A minibinder against a gammaproteobacterial phosphoribosyl transferase

The binder covered a surface of phosphoribosyl transferase from Gammaproteobacteria made of cysteine-containing loops and neighbouring helices, where nonpolar patches lay among charged side chains and exposed backbone groups. All structures and outcomes described here were predicted by computation, and none was measured.

Target sequence: METMIRMARRLSTRATLMVNRVNATRPRLSRCVICLGPDQGGGLCHACLLDLPTTAPCCQRCALPLSIGERGASLCRQCERTDPPQDLSRIPWRYECPVDRMIQNYKYHGARAQGAALARNWLQAAGMPEPRPSVLIPAPMDPGRLRERGFNQTAELADWLGRATGIPVLAGRLQRHGGYRAQASLSRSERRRNLREAFFVAGSALLPEHVALVEDVVTTGATAEAMGHCLRRAGVERLEVWALARTP

Starting binder, 66 residues in two helices: MSRRRRRRRLLREYQRLARRFRRLLRSYRRYRERYYDDDDRYREYHRLHPELERIFRELMRLRRRL

The predicted pose of the binder on its target:
Amino acid sequence: METMIRMARRLSTRATLMVNRVNATRPRLSRCVICLGPDQGGGLCHACLLDLPTTAPCCQRCALPLSIGERGASLCRQCERTDPPQDLSRIPWRYECPVDRMIQNYKYHGARAQGAALARNWLQAAGMPEPRPSVLIPAPMDPGRLRERGFNQTAELADWLGRATGIPVLAGRLQRHGGYRAQASLSRSERRRNLREAFFVAGSALLPEHVALVEDVVTTGATAEAMGHCLRRAGVERLEVWALARTP
Amino acid sequence: MSRRRRRRRLLREYQRLARRFRRLLRSYRRYRERYYDDDDRYREYHRLHPELERIFRELMRLRRRL
């Protein structure tokens, strides 16, 4: 009985996602995901887009929002001290209401319209990159989490950004070892080394010189840093981090 | 009362609340930009952020009725 009910729920969810995908590709009137007023097909009307919490002005390398006392600086104190692997980050929004909830609804509830609206408006909010990266590299999802969730939202984001910018997506090259976080008994230095070694570049072909690593949200930056060091070791010379949101 | 009229009434309610949400969001943003002290910003974040979240949850509740 419960198995049949779960199956019926999954089929209903799939039908809803299919309808949403079809509606997203049609040239029709659409509604803003925040105010439900008319928009121009991107899922956010201009007024709601302007009201979203932005990171600017922010650190050029990690996109941490700068306080008023820091307005003249190009970098935050932490990036000046630590010299992280990325040369710059393009992260237009703060991980705050409503952006945090829009991303959460995308990740955990299968309601893709709110996350898709952020992705579709990313280029307008972040600006066209110049010079352009040669490829976008999506951040890998833990294989166990991918199995549970059924999709990788960061790969979908990278596909949207690739179509919007004309930059090809290089999927499958940056990968994550499975089961890496299970060891609660690890020391602090062992945990730091484990994160630094959690990622690898698959395949033998050289990576392009200039790449953008794509994530959905950057929090402390530790995961982006680990992936960035991995890409640097594989020969990347100019590294950008692209994401929807930054924790302030 | 027809289903269409009820839906239009709910949509207008939603849009009024969305305008209130956006006004509060703009005010929170301007206030945050005036911070020069991380402690003051942290304190005001704790005061204003729950109100923004409460209103956004109400928007999502109304949306399910549409």

Each design was made from, and compared with, the best one so far, called the reference. Target residues are marked as such below, and all others belong to the binder.

Design 1, F21Y/R26K/R34L/E53D, was predicted to be highly damaging. In the starting binder, Phe21 lay against target Cys97 and Pro98, Arg26 formed a salt bridge with target Asp51, and Glu53 sat near target Asp100, while Arg34 had no lasting contact. The variant could not be placed reliably, so the cause remained open.

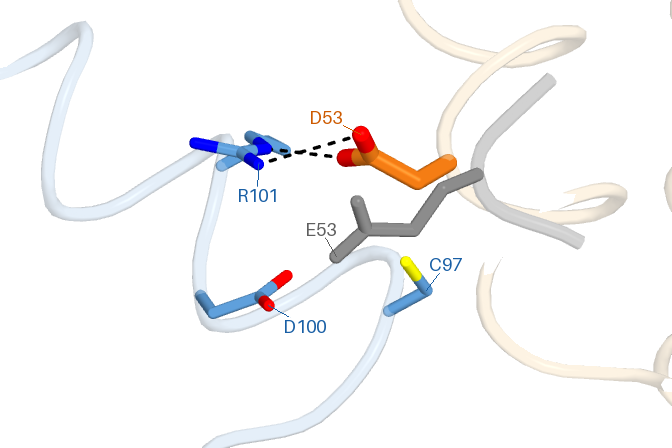
E53D beside target Cys97, Asp100 and Arg101, with the old side chain gray, the new one orange and target residues blue. Only one of the repeated predictions is pictured each time, with dashes for its possible hydrogen bonds; the text counts only contacts that most of the models share.

For design 2, E53T/R64P, the predicted effect was positive. Neutral Thr53 only grazed target Cys97 and Arg101, but it removed a negative charge from the second helix near target Asp100, plausibly easing repulsion. Tyr28 gained a hydrogen bond to target Glu96, and His49 one to the backbone of target Cys97. Position 64 had no stable contact before or after, and its share was not isolated. This became the reference.

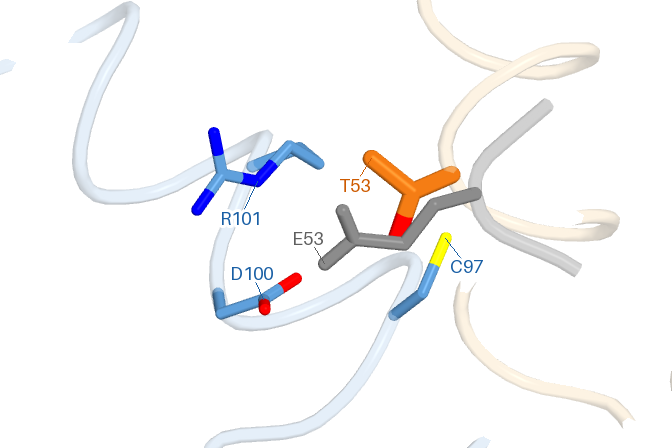
E53T with target Cys97, Asp100 and Arg101.

Design 3, R32T/Y36F/H49I/L52Y, was inferior by the score. Thr32 removed a positive charge beside target Arg94, and Phe36, in the loop between the helices, touched target Ser67 and Ile68. Ile49 lost the hydrogen bond to the backbone of target Cys97, although Tyr52 supplied another. Losses elsewhere may have mattered: Phe56 left target Met102, and Arg63 no longer bonded to the backbone of target Cys32.

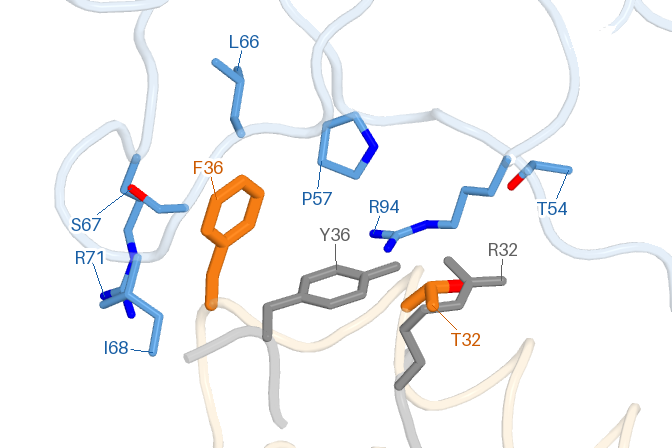
R32T/Y36F with target residues including Ser67, Ile68 and Arg94.

In design 4, Y14F/Y28R had a strongly negative predicted effect. Both tyrosines, on the first helix, had made hydrogen bonds: Tyr14 to the backbone of target Ile34, and Tyr28 to target Glu96. Phenylalanine lacks the necessary hydroxyl, a possible cost, but no trustworthy complex emerged and neither replacement was tried alone.

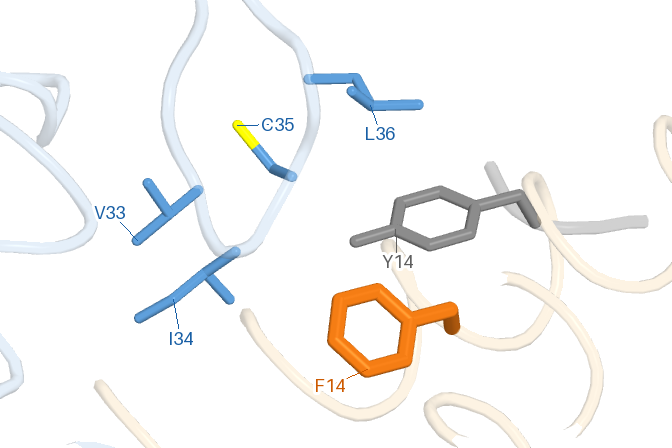
Y14F laid onto the earlier pose, beside target Val33, Ile34, Cys35 and Leu36.

Design 5 carried F21M/L25F/R26E/Y36F and was far inferior by the score. Phe21 and Leu25 had covered target Pro98, and Tyr36 had touched target Ser67. R26E reversed the charge facing target Asp51, which could have turned attraction into repulsion, though the binder's placement was too uncertain to show this.

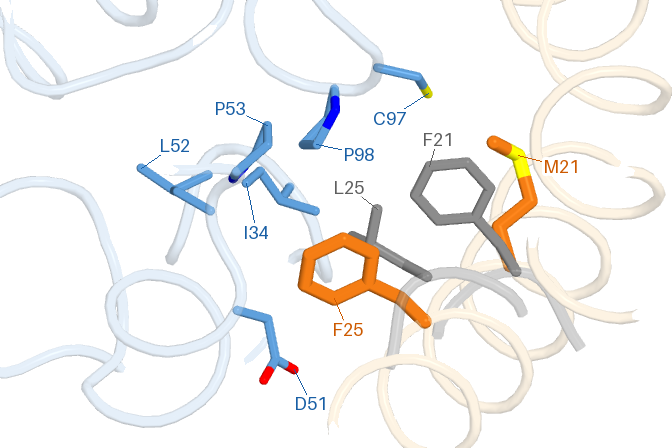
L25F/F21M with target residues including Ile34, Asp51, Cys97 and Pro98.

Design 6, A18L/R32F/H49Y/R65E, was predicted to be advantageous. Leu18 offered target Cys35 a larger nonpolar side chain. Phe32 rested against target Arg94 without the former like charge, and aromatic rings generally suit arginine. Design 3 had also removed that charge, so neutrality did not guarantee a gain. Tyr49 gave up the hydrogen bond to the backbone of target Cys97 while Tyr45 acquired one, and position 65 stayed off the interface. Their contributions could not be separated, and all four replacements entered the new reference.

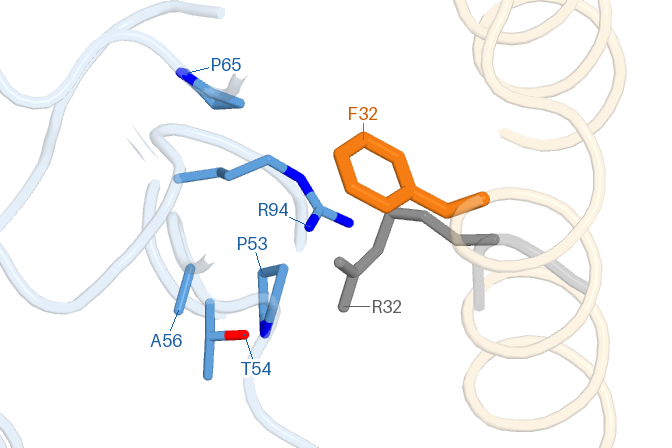
R32F with target residues including Pro53, Pro65 and Arg94.

The predicted effect of design 7, Y28R/Y36D/R41A/R63A, was negative. Arg28 formed a salt bridge with target Glu96, but Asp36 only brushed target Ile68. The two alanines in the second helix dropped hydrogen bonds that Arg41 had made to the backbone of target Leu66, and Arg63 to that of target Arg31, Cys32 and Val33. The losses apparently outweighed the new ion pair.

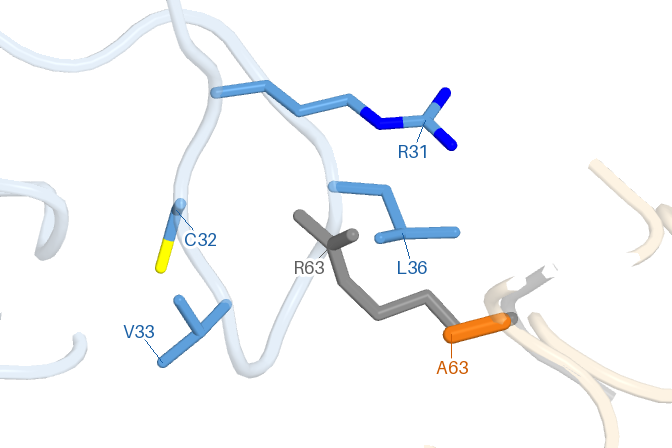
R63A with target Arg31, Cys32, Val33 and Leu36.

Design 8 took only Y36D/R41A and was predicted to be severely damaging. Asp36 touched target Ser67 in place of Tyr36's packing and backbone pairing with target Ile68, and Ala41 had no partner. A looser hold on this target loop was a likely cause, but the contacts did not explain why the pair fared worse than design 7.

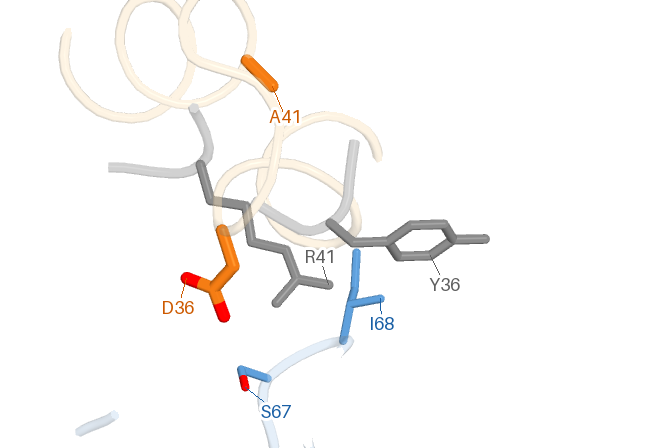
Y36D/R41A near target Ser67 and Ile68, with the old binder laid onto the new pose.

With Y49L/L66V, design 9 was greatly inferior by the score. Tyr49 had only skimmed target Asp100 and Arg101. The binder's terminal Leu66 had lain against target Leu36 and bonded through its backbone to target Arg31. No dependable arrangement was found for the variant, and these modest contacts did not account for so large a drop.

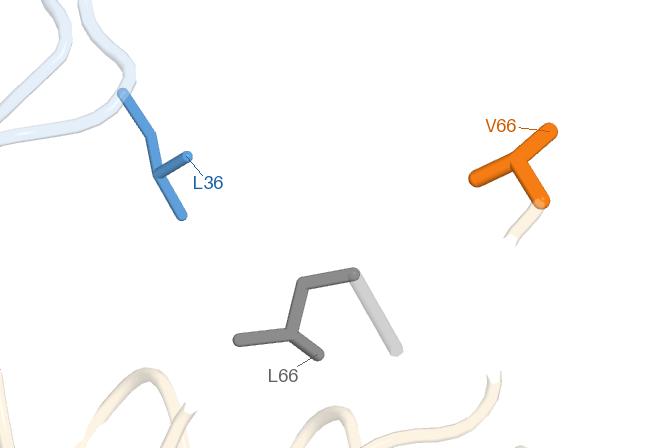
L66V laid onto the earlier pose, beside target Leu36.

Design 10, F21Y/L52E/F56Y/R63L, had a sharply negative predicted effect. Phe21, Leu52 and Phe56 had together covered target Cys97, Pro98, Arg101 and Met102. Two hydroxyls and a carboxylate may have been costly to bury on this largely nonpolar patch, and Leu63 could not make arginine's side-chain hydrogen bonds. The new contacts were unresolved.

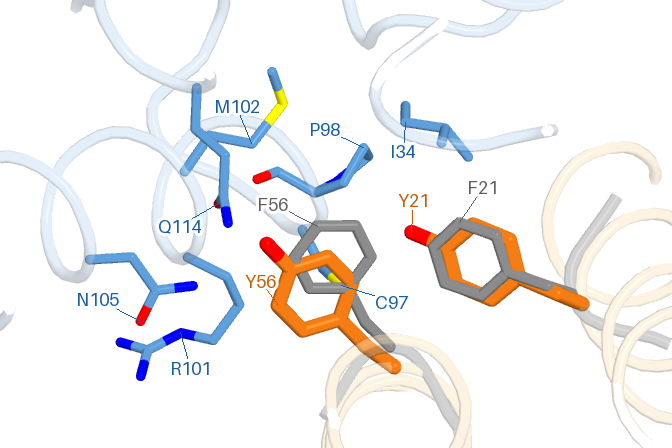
F56Y/F21Y laid onto the earlier pose, with target residues including Cys97, Pro98, Arg101 and Met102.

F32D/R41W/M60L/R63L, in design 11, was predicted to be very damaging. It removed the ring beside target Arg94 and two arginines that bonded to target backbone, and replaced Met60, which had lightly touched target Val33, Ile34, Asn105 and Gln114. Asp32 might in principle have paired with target Arg94, but there was no credible complex to support that.

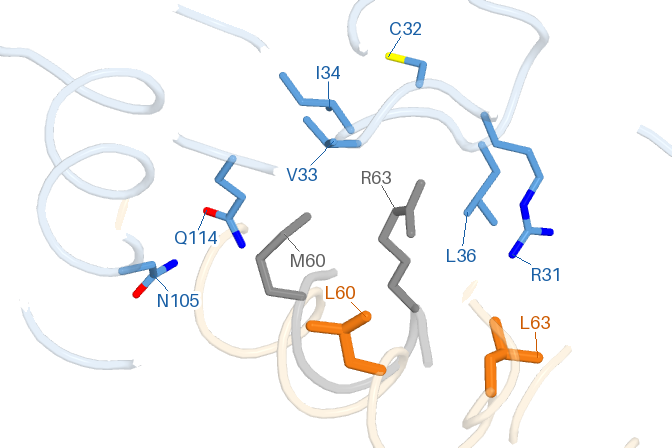
R63L/M60L laid onto the earlier pose, with target residues including Arg31, Val33, Asn105 and Gln114.

Design 12, L18W/R22N/L25Y/R26K, was much inferior by the score. All four sites lay along the first helix, facing target Cys35, Asp51 and Pro98. The bulkier Trp18 and Tyr25 may have crowded places that leucine had filled, a tentative reading because the binder's position was uncertain.

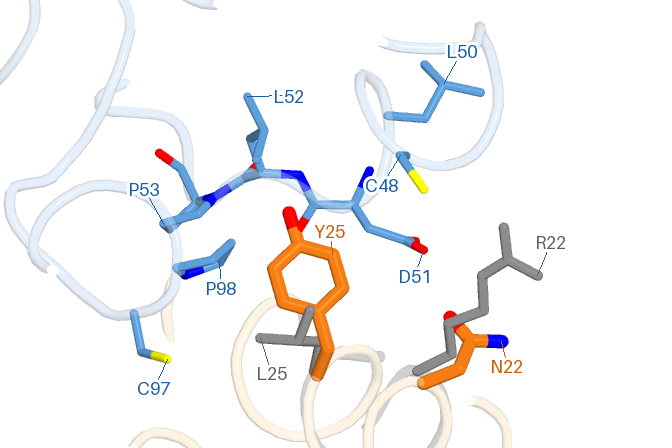
L25Y/R22N laid onto the earlier pose, with target residues including Cys48, Asp51 and Pro98.

For design 13, Q15N/R22K/Y45S/T53S, the predicted effect was strongly negative. Lys22 gained a salt bridge with target Asp51 and Ser53 a hydrogen bond to target Arg101, while position 15 remained unengaged. However, Ser45 lost both Tyr45's packing against target Glu96 and its bond to the backbone of target Cys97. Tyr14, Arg26 and Tyr36 also lost packing, for which the new polar contacts seemed poor compensation.

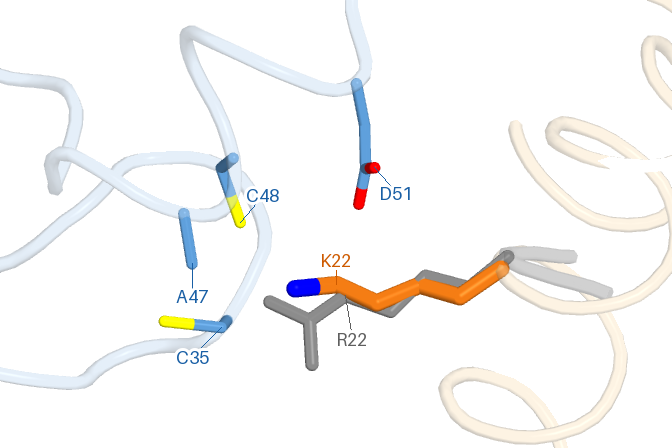
R22K near target Cys35, Ala47, Cys48 and Asp51, with the old binder laid onto the new pose.

Design 14, Y36D/R63A, was predicted to be tolerated, with about no change, and the reference stood. Asp36 hydrogen bonded to the backbone of target Ile68 and Gly69. Ala63 still touched target Leu36 and bonded through its own backbone to target Arg31. Neither original side chain was therefore indispensable, which cast suspicion on R41A in designs 7 and 8, although it was never tried alone.

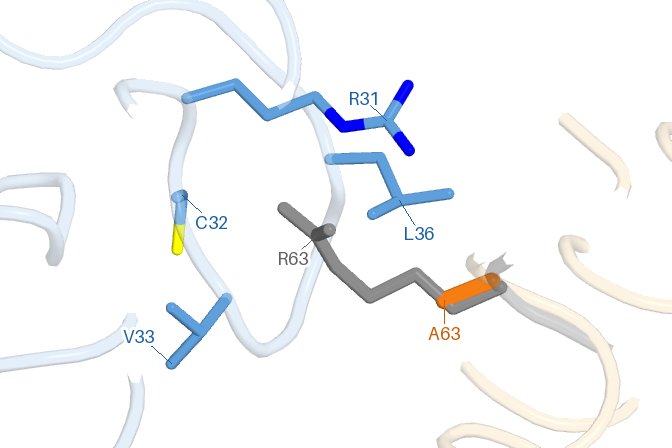
R63A beside target Arg31, Cys32, Val33 and Leu36.

Design 16 is described after design 15, L18I/R22E/F32V/Y49V, which was far inferior by the score. Beta-branched residues, which generally suit helices less well, replaced Leu18 at target Cys35, Phe32 at target Arg94 and the lightly engaged Tyr49. Glu22 also brought negative charge near target Asp51. Either feature could have contributed, but no reliable placement was obtained.

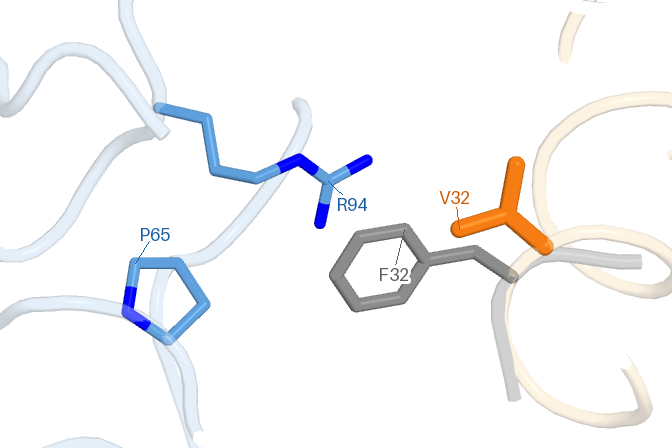
F32V laid onto the earlier pose, beside target Pro65 and Arg94.

Design 16, Y36D/R41A/Y45H/R63A, was predicted to be highly damaging. The binder shifted: Asp36 and Ala41 had no stable partners, His45 met target Met4, and Ala63 grazed target Val22. Only R41A/Y45H distinguished it from design 14, suggesting that Arg41, Tyr45 or both helped hold the binder in place.

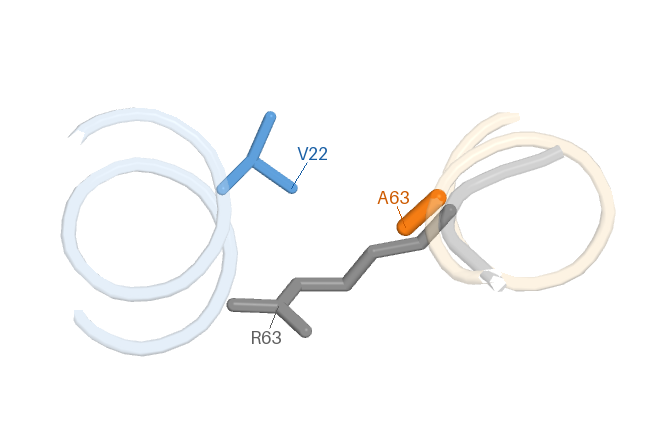
R63A near target Val22, with the old binder laid onto the new pose.

The best overall was design 6, carrying A18L/R32F/H49Y/E53T/R64P/R65E. It was far superior to the start by the score, and its interface was predicted with confidence.

Final sequence: MSRRRRRRRLLREYQRLLRRFRRLLRSYRRYFERYYDDDDRYREYHRLYPELTRIFRELMRLRPEL

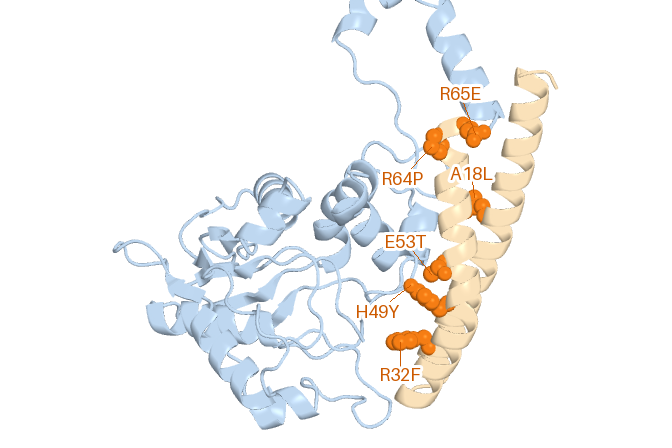
The final complex, with the target pale blue, the binder pale orange and side chains that differ from the start as orange spheres.

The predictions favored a nonpolar centre, with Phe21, Leu25, Leu52 and Phe56 over target Cys97 and Pro98. Alongside it, Tyr14 bonded to the backbone of target Ile34, Leu18 covered target Cys35, and positive Arg26 and Arg29 paired with target Asp51. The improved designs brought a small neutral residue to position 53, near target Asp100, and an aromatic ring to position 32, against target Arg94. Long hydrogen-bond donors seemed preferred at Arg41 and Tyr45, reaching the backbone of target Leu66 and Cys97 respectively, whereas positions 36 and 63 accepted aspartate and alanine together.

The predictions disfavored designs that added polarity or bulk to the centre, placed acids opposite target Asp51, or shortened Arg41 or Tyr45, even where a new salt bridge appeared. Because replacements always came in groups, these preferences for single positions remained inferences.